Interviewer: The target is a cytoplasmic protein from Thermodesulfobacteriota, possibly just one domain of it: MKKNRTAIFAFKGNPICFVHVLLNAIDLHEKKAEVKIILEGEATKLIAELRKSEHSLHVLYEKAKELNLIDAVCRACAMKMGVLEVAETEGFRIADDMKGHAGMAPYLAQGYEIITL

The starting minibinder is: GDADEDADDDADEDDDELQEEVMRAFNFVYRRIMRRFAGRSERESMRLFRREFRRAMERPRRGAPPEFARFYRMMYAFFAFVFDFIVRIERHNQ

Predicted starting complex, target first:
């Protein structure tokens, strides 16, 4: 089978939705698939919550960061959610290629399949 | 309204609230096991998690309509998997 390349655009700020993003990204990585997470919409706000070590999803979040699976944070979305400075402090790439938002086109051009969550 | 379109919004709201309740229960149980009972083996941690999370989910499940019973069973299985995954990650980092 051809190696799949998956770009997961996470929009929802619900931590239960985001745990699926983290689990699938880590699982795909362990299975040697190419996977990236792009934080958009309300999901950008989760970085302020999940960076806290007492949050139950902190370990999964830190693992995804360690593996460089979180590829970008949408600038406009992070600004709207009040977390742009947090995203910069965490060292994330801030994407604004689509009129201030993180666009899907660059990932499609690189052969990624887009999944939105 | 008299239009059936309004029922779709109500269904989405109920689903979000149930998910938030489950997440709060998971956080509570997670903290008890990982923080308060640190030093237990992976197997012991999983046994404690299964017992404590099942108990935390018992109250909302007992009063729920039949379709929510299936939801809670699925959530239990899923978060047991999540907890196991976390424990394995922490073992690897040791």
């Amino acid at each position: 089978m051809k190696k799949n390349r998956t770009a997961i655009f996470a929009f929802k700020g619900n931590p239960i939705c985001f745990v699926h993003v983290l689990l699938n990204a880590i699982d795909l990585h362990e299975k040697k698939a190419e996977v990236k997470i792009i934080l958009e919409g309300e999901a950008t706000k989760l970085i302020a919550e999940l960076r806290k070590s007492e949050h139950s999803l902190h370990v999964l979040y830190e693992k995804a960061k360690e593996l460089n699976l979180i590829d970008a944070v949408c600038r406009a979305c992070a600004m709207k959610m009040g977390v742009l400075e947090v995203a910069e402090t965490e060292g994330f790439r801030i994407a604004d290629d689509m009129k201030g938002h993180a666009g899907m086109a660059p990932y499609l051009a690189q052969g990624y399949e887009i999944i939105t969550l | 309204g008299d239009a059936d379109e309004d029922a779709d919004d109500d269904a989405d709201e109920d689903d979000d609230e149930l998910q938030e309740e489950v997440m709060r229960a998971f956080n509570f149980v997670y903290r008890r096991i990982m923080r308060r009972f640190a030093g237990r083996s992976e197997r012991e941690s999983m046994r404690l998690f299964r017992r404590e999370f099942r108990r935390a989910m018992e109250r909302p499940r007992r009063g729920a309509p039949p379709e929510f019973a299936r939801f809670y069973r699925m959530m239990y299985a899923f978060f047991a998997f999540v907890f196991d995954f976390i424990v394995r990650i922490e073992r690897h980092n040791q």

Designer: All structures and binding effects here are predicted from computer-built interfaces, not measured.

Interviewer: The first design makes the binder replacements Phe26→Tyr, Asn27→Gln and Phe49→His. In helix 1, Phe26 rests against target Ser56 and Asn27 hydrogen-bonds to it, while Phe49, in helix 2, has no lasting target contact. Is predicted binding better, worse or the same?

Designer: Far worse. The model finds no reliable docking position, so contacts cannot identify the cause. The starting binder remains the template, the best design so far.

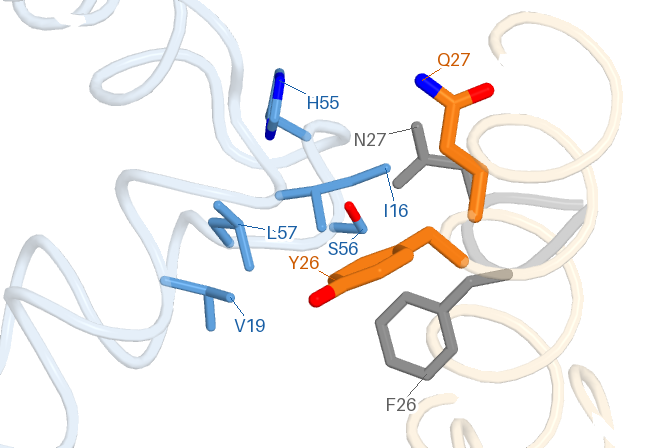
Phe26→Tyr and Asn27→Gln near target His55, Ser56 and Leu57, with old side chains gray, new ones orange and target residues blue. In every panel, a dashed line is a polar contact in that particular model; some don't hold up in repeat predictions, and the text doesn't count them.

Interviewer: Next come Asp10→Thr and Gln19→Asp, in helix 1. Asp10 makes no regular contact; Gln19 hydrogen-bonds to target Asn14 and touches Ile16. Do they sacrifice predicted strength?

Designer: No, it is preserved. Asp19 keeps both partners, and binder Val22 now meets target Ile16. A shorter polar group apparently suffices. The template stays.

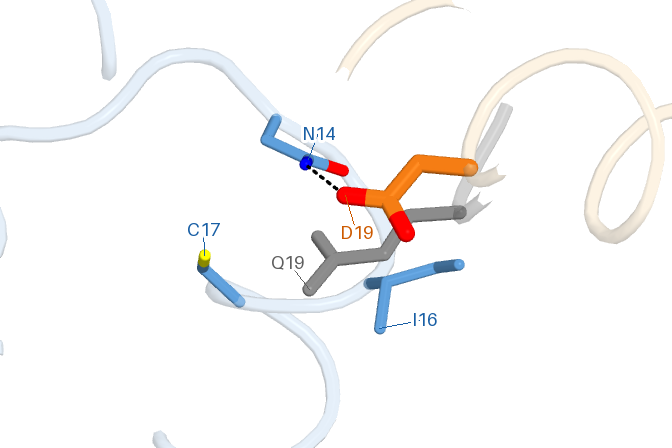
Gln19→Asp beside target Asn14, Ile16 and Cys17.

Interviewer: Binder Pro60, in helix 2, is off the interface, and Val82, in helix 3, sits against target Val19. True or false: Pro60→Leu with Val82→Thr strengthens predicted binding.

Designer: True, and this becomes the template. Thr82 only grazes target Val19, Leu23 and Leu60, and the new leucine forms no lasting contact, so the interface doesn't explain the gain. Removing proline may steady the helix, but neither replacement is isolated.

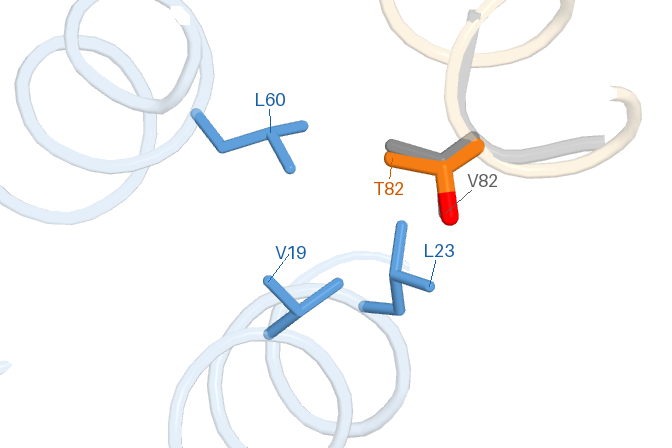
Val82→Thr near target Val19, Leu23 and Leu60.

Interviewer: Glu90, in helix 3, leans on target Val59. How should Glu90→Leu rank against the template?

Designer: Above it in predicted binding, so it is carried forward. Leucine meets the same valine, and a hydrocarbon side chain probably suits that nonpolar neighbor better than a carboxylate, which prefers water.

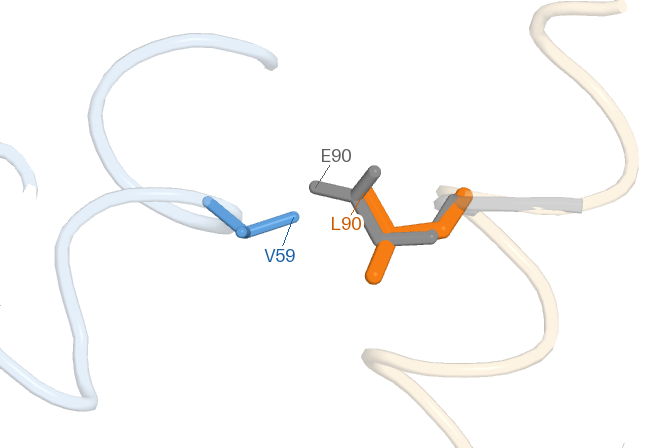
Glu90→Leu beside target Val59.

Interviewer: Asn27 bonds to target Ser56, and Phe78, in helix 3, covers target Val19, His20 and Leu23. A colleague expects Asn27→Gln with Phe78→Leu to bind more poorly. Do the predictions agree?

Designer: No, binding is comparable, and the template stands. Gln27 bonds to the side chain and backbone of target Ser56 and reaches His55, while Leu78 loses target Leu23. The effects could be small or could cancel.

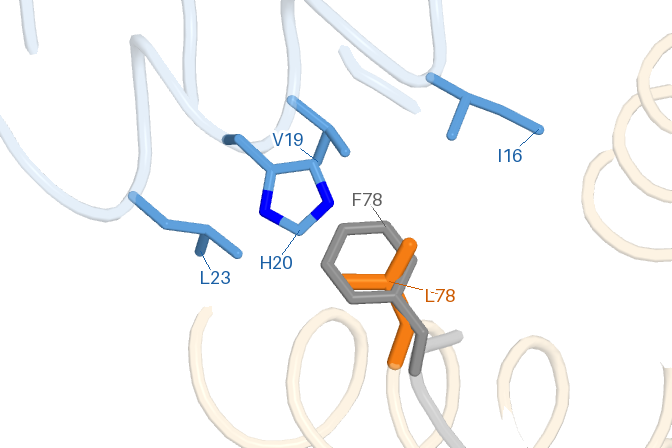
Phe78→Leu near target Ile16, Val19, His20 and Leu23.

Interviewer: Then take Phe78→Leu alone, at that same three-residue patch. Better, worse or the same?

Designer: The same, as modelled, so Phe78 stays. Leucine retains target Val19 and His20, suggesting that nonpolar cover there matters more than an aromatic ring or contact with Leu23.

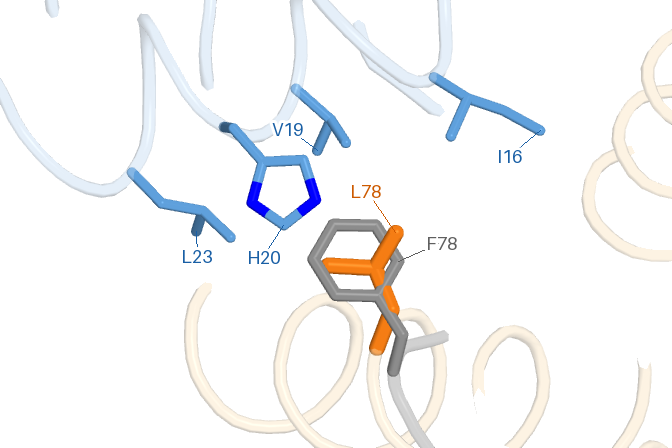
Phe78→Leu with target Ile16, Val19, His20 and Leu23.

Interviewer: In helix 3, Phe79 touches target Ile16, Thr82 brushes Val19, Leu23 and Leu60, and Phe85 lies across Leu23, Ile26 and Leu60. Do Phe79→Ala, Thr82→Pro and Phe85→Ile sacrifice predicted strength?

Designer: Yes, severely, and they are dropped. No dependable complex emerges. Proline may disrupt the helix while the smaller side chains remove hydrophobic surface, but their effects cannot be separated.

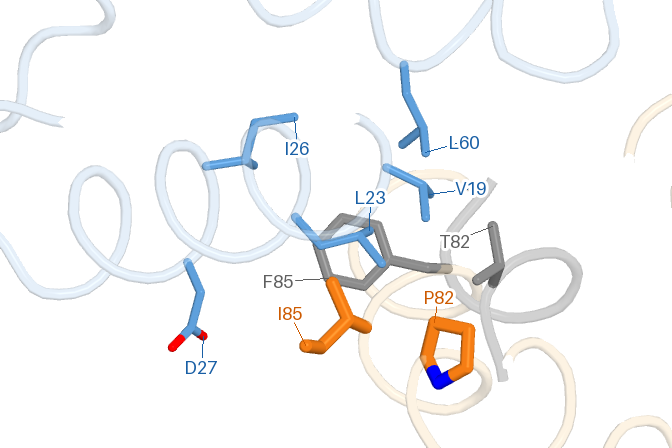
Phe85→Ile and Thr82→Pro near target Val19, Leu23, Ile26, Asp27 and Leu60.

Interviewer: True or false: Asn27→Gln alone, changing the binder's hydrogen-bond partner for target Ser56, strengthens binding.

Designer: False; predicted binding is essentially unchanged, as is the template. Glutamine keeps that bond, touches target His55 and adds backbone bonds to Glu54 and Ser56. These may merely replace bonds to water.

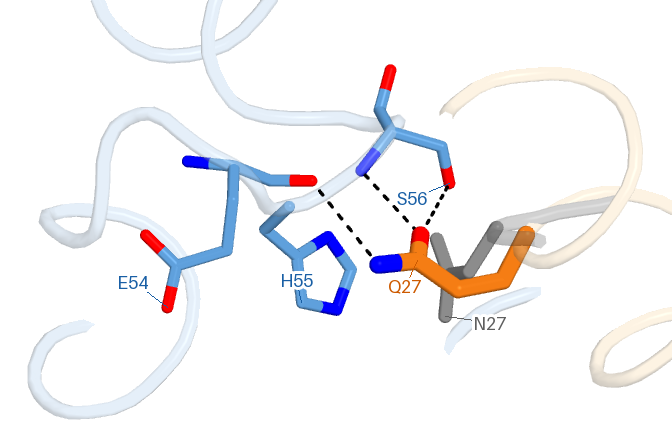
Asn27→Gln beside target Glu54, His55 and Ser56.

Interviewer: Binder Arg31 skims target Glu54, Phe78 covers its usual patch, and Arg88, in helix 3, forms a salt bridge with target Glu30. How does Arg31→Ala with Phe78→Val and Arg88→His rank?

Designer: Below the template in the predictions, so it is discarded. Ala31 and His88 lose their partners, and Val78 keeps only target His20. Lost charge pairing, thinner hydrophobic cover or both could be responsible.

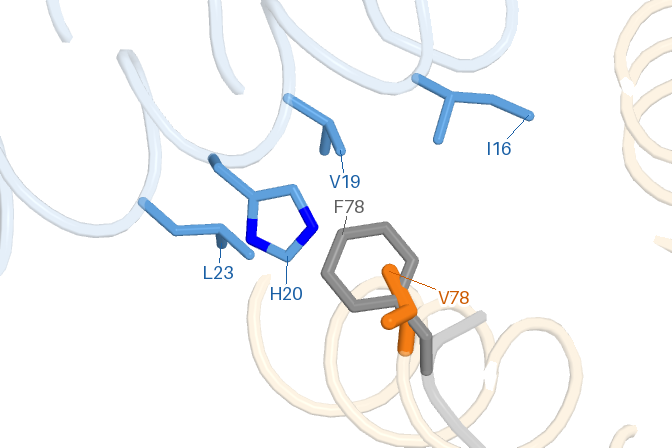
Phe78→Val near target Ile16, Val19, His20 and Leu23.

Interviewer: Now Gln19→Asp joins Arg70→Gly and Val87→Leu. Gln19 contacts target Asn14 and Ile16; the other two, in helix 3, have no regular partner. Is my colleague right to expect poorer binding?

Designer: No, it is predicted to bind more strongly, and becomes the template. Asp19 keeps the same partners, while Gly70 and Leu87 gain none, so contacts offer no explanation. Asp19 brought no gain in its earlier pairing, which hints at an indirect contribution from the others.

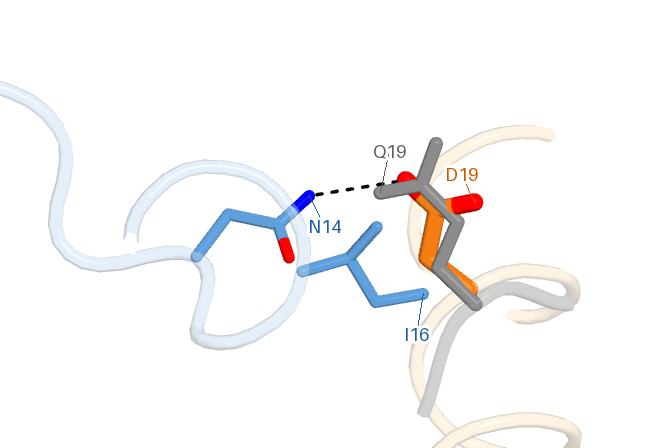
Gln19→Asp beside target Asn14 and Ile16.

Interviewer: Phe78→Leu and Phe85→Val shrink the two rings flanking target Leu23, the second of which also meets Ile26 and Leu60. Better, worse or the same?

Designer: About the same computationally, so both rings stay. Leu78 loses target Leu23 and Val85 loses Ile26, but binder Met75 picks up target Ile16 and binder Phe79 picks up target Val19. That repacking may compensate.

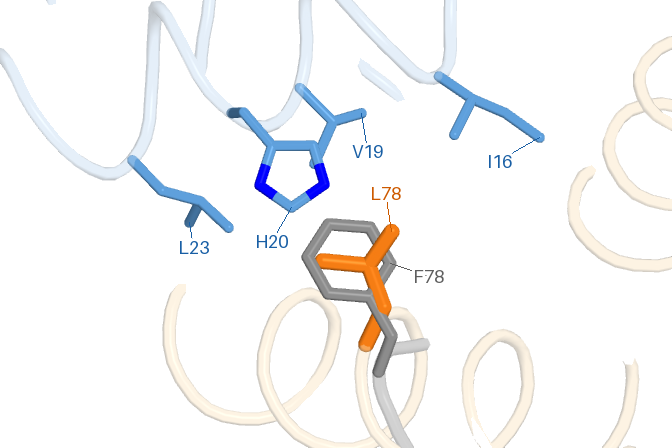
Phe78→Leu against target Ile16, Val19, His20 and Leu23.

Interviewer: Binder Glu20 and Arg24, in helix 1, lack lasting contacts, and Phe81, in helix 3, rests on target Leu23. Do Glu20→Val, Arg24→Ala and Phe81→Tyr sacrifice strength?

Designer: No, predicted strength is preserved, and the template holds. Val20 and Ala24 remain uninvolved. Tyr81 still meets target Leu23, presumably with room for its hydroxyl.

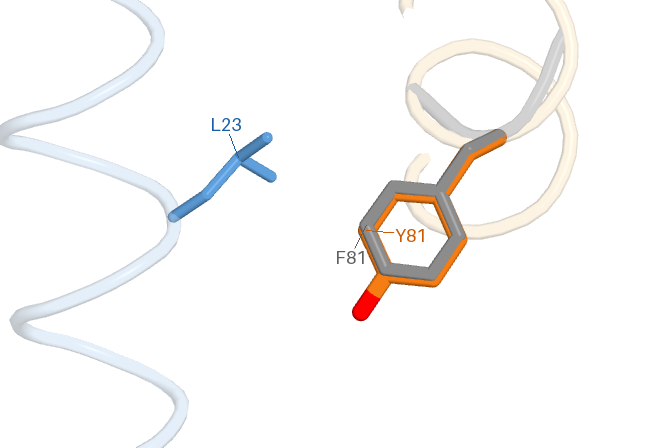
Phe81→Tyr beside target Leu23.

Interviewer: Phe26 touches target Ser56, and Asn27 now bonds to both its side chain and its backbone. True or false: Phe26→Tyr with Asn27→Gln strengthens binding.

Designer: False; the prediction hardly moves, and neither is adopted. Both keep their Ser56 contacts, and Gln27 adds target His55. This casts suspicion on Phe49→His in the first design, perhaps through damage to the binder's fold, although the template has changed since.

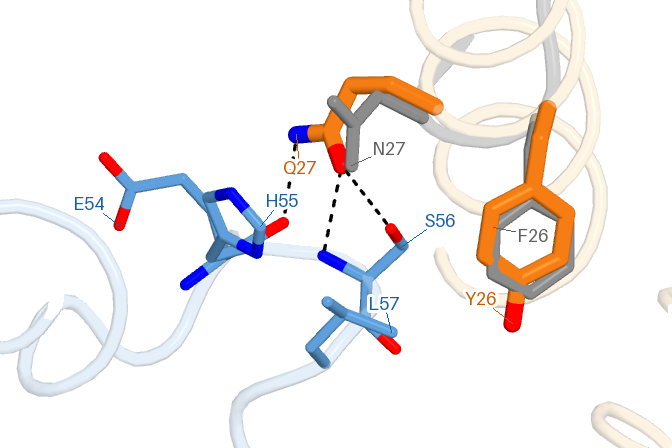
Asn27→Gln and Phe26→Tyr near target Glu54, His55, Ser56 and Leu57.

Interviewer: Asp19 bonds to target Asn14 and touches Ile16, while Arg88 pairs with target Glu30. Where does Asp19→Leu with Arg88→His rank?

Designer: Below the template in modelled binding, so it is set aside. Leu19 touches both target residues but cannot make the hydrogen bond, and the shorter, mostly neutral His88 loses the salt bridge. Both designs containing His88 fare worse, though neither isolates it.

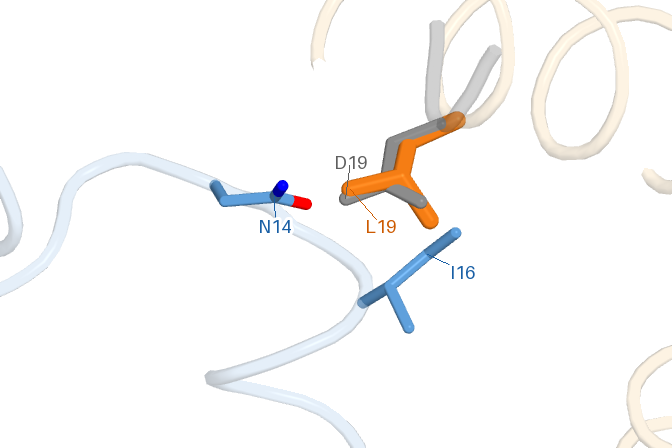
Asp19→Leu beside target Asn14 and Ile16.

Interviewer: Ile86, in helix 3, sits on target Val59 and Leu60. My colleague thinks Ile86→Thr, with Asn27→Gln at target Ser56 and Phe78→Leu at the Val19 patch, weakens binding. Is that so?

Designer: No, predicted binding is comparable, and the template remains. Thr86 loses target Leu60 and Leu78 loses Leu23. Gln27 adds target Glu54 and His55, and binder Met75 reaches target Ile16, possibly offsetting those losses.

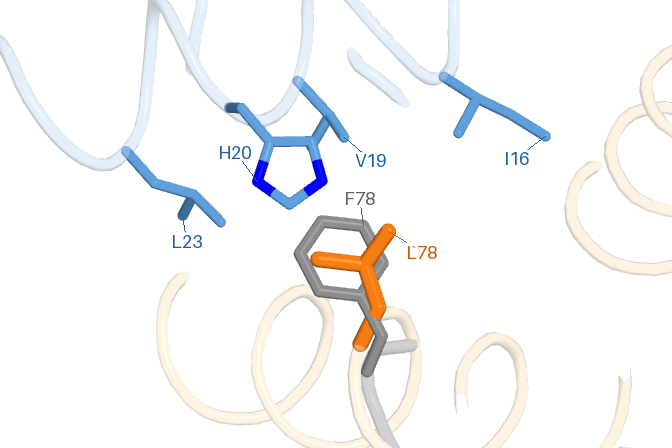
Phe78→Leu near target Ile16, Val19, His20 and Leu23.

Interviewer: And Asn27→Gln alone on this template, where asparagine already bonds to the side chain and backbone of target Ser56? Better, worse or the same?

Designer: The same in the model, so Asn27 stays. Glutamine again adds target His55 and the Glu54 backbone, but either amide seems to satisfy this loop.

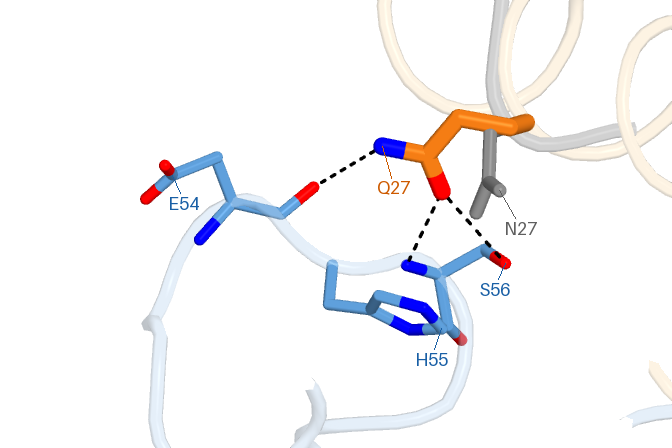
Asn27→Gln with target Glu54, His55 and Ser56.

Interviewer: Phe78→Tyr adds a hydroxyl to the ring covering target Val19, His20 and Leu23. Does it sacrifice strength?

Designer: Yes, predicted binding weakens, and Phe78 is kept. Tyrosine retains all three contacts and even hydrogen-bonds to the side chain and backbone of target His20. Since leucine is tolerated, a plausible inference is that burying a polar group here costs more than those bonds repay.

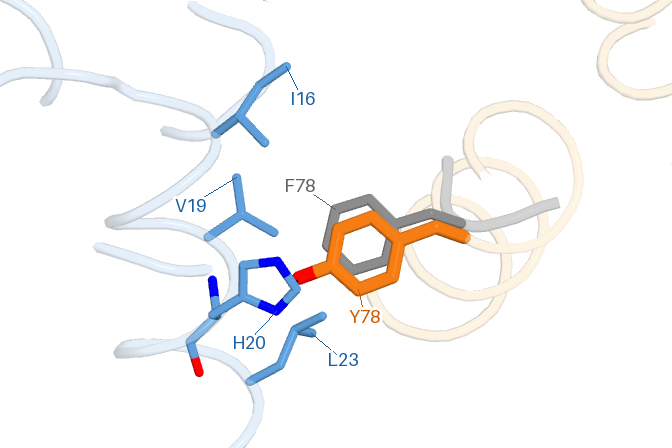
Phe78→Tyr near target Ile16, Val19, His20 and Leu23.

Interviewer: Which design is best overall?

Designer: The one carrying Gln19→Asp, Pro60→Leu, Arg70→Gly, Val82→Thr, Val87→Leu and Glu90→Leu. It has a confidently modelled interface and is predicted to bind far better than the starting binder: GDADEDADDDADEDDDELDEEVMRAFNFVYRRIMRRFAGRSERESMRLFRREFRRAMERLRRGAPPEFAGFYRMMYAFFAFTFDFILRILRHNQ

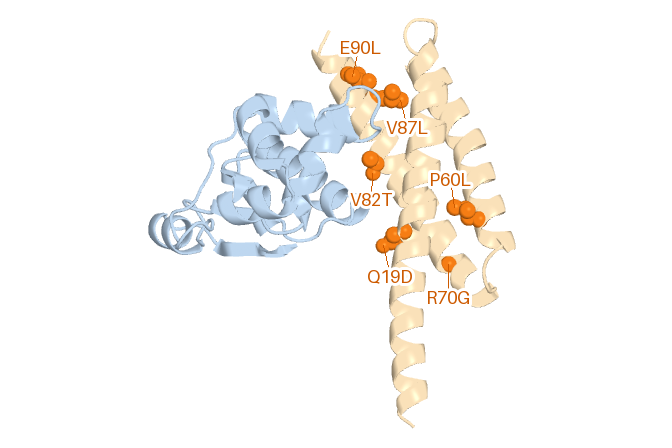
The final complex, with the target pale blue, the binder pale orange and side chains differing from the start as orange spheres.

Interviewer: What does this target want from a binder?

Designer: The predictions favor a hydrophobic helix face with polar contacts at its edges. Binder Phe78, Phe79, Phe81 and Phe85 cover target Ile16, Val19, His20, Leu23 and Ile26, while binder Ile86, Ile89 and Leu90 surround target Val59. Position 78 does best with phenylalanine or leucine, and 90 prefers leucine to glutamate. Tyrosine at 81, valine at 85 and threonine at 86 are tolerated in the combinations tried.

On helix 1, binder Val22 and Met23 meet target Ile16, Pro15 and Leu57, and the rings at 26 and 30 rest on target Ser56. The favored polar partners are aspartate or glutamine at 19 for target Asn14, an amide at 27 for Ser56, and Arg88 for Glu30.

The predictions argue against tyrosine at 78 and, less certainly, against losing Arg88, putting histidine at 49, or introducing proline into helix 3 while shrinking its rings. Extra hydrogen bonds alone do not guarantee better predicted binding.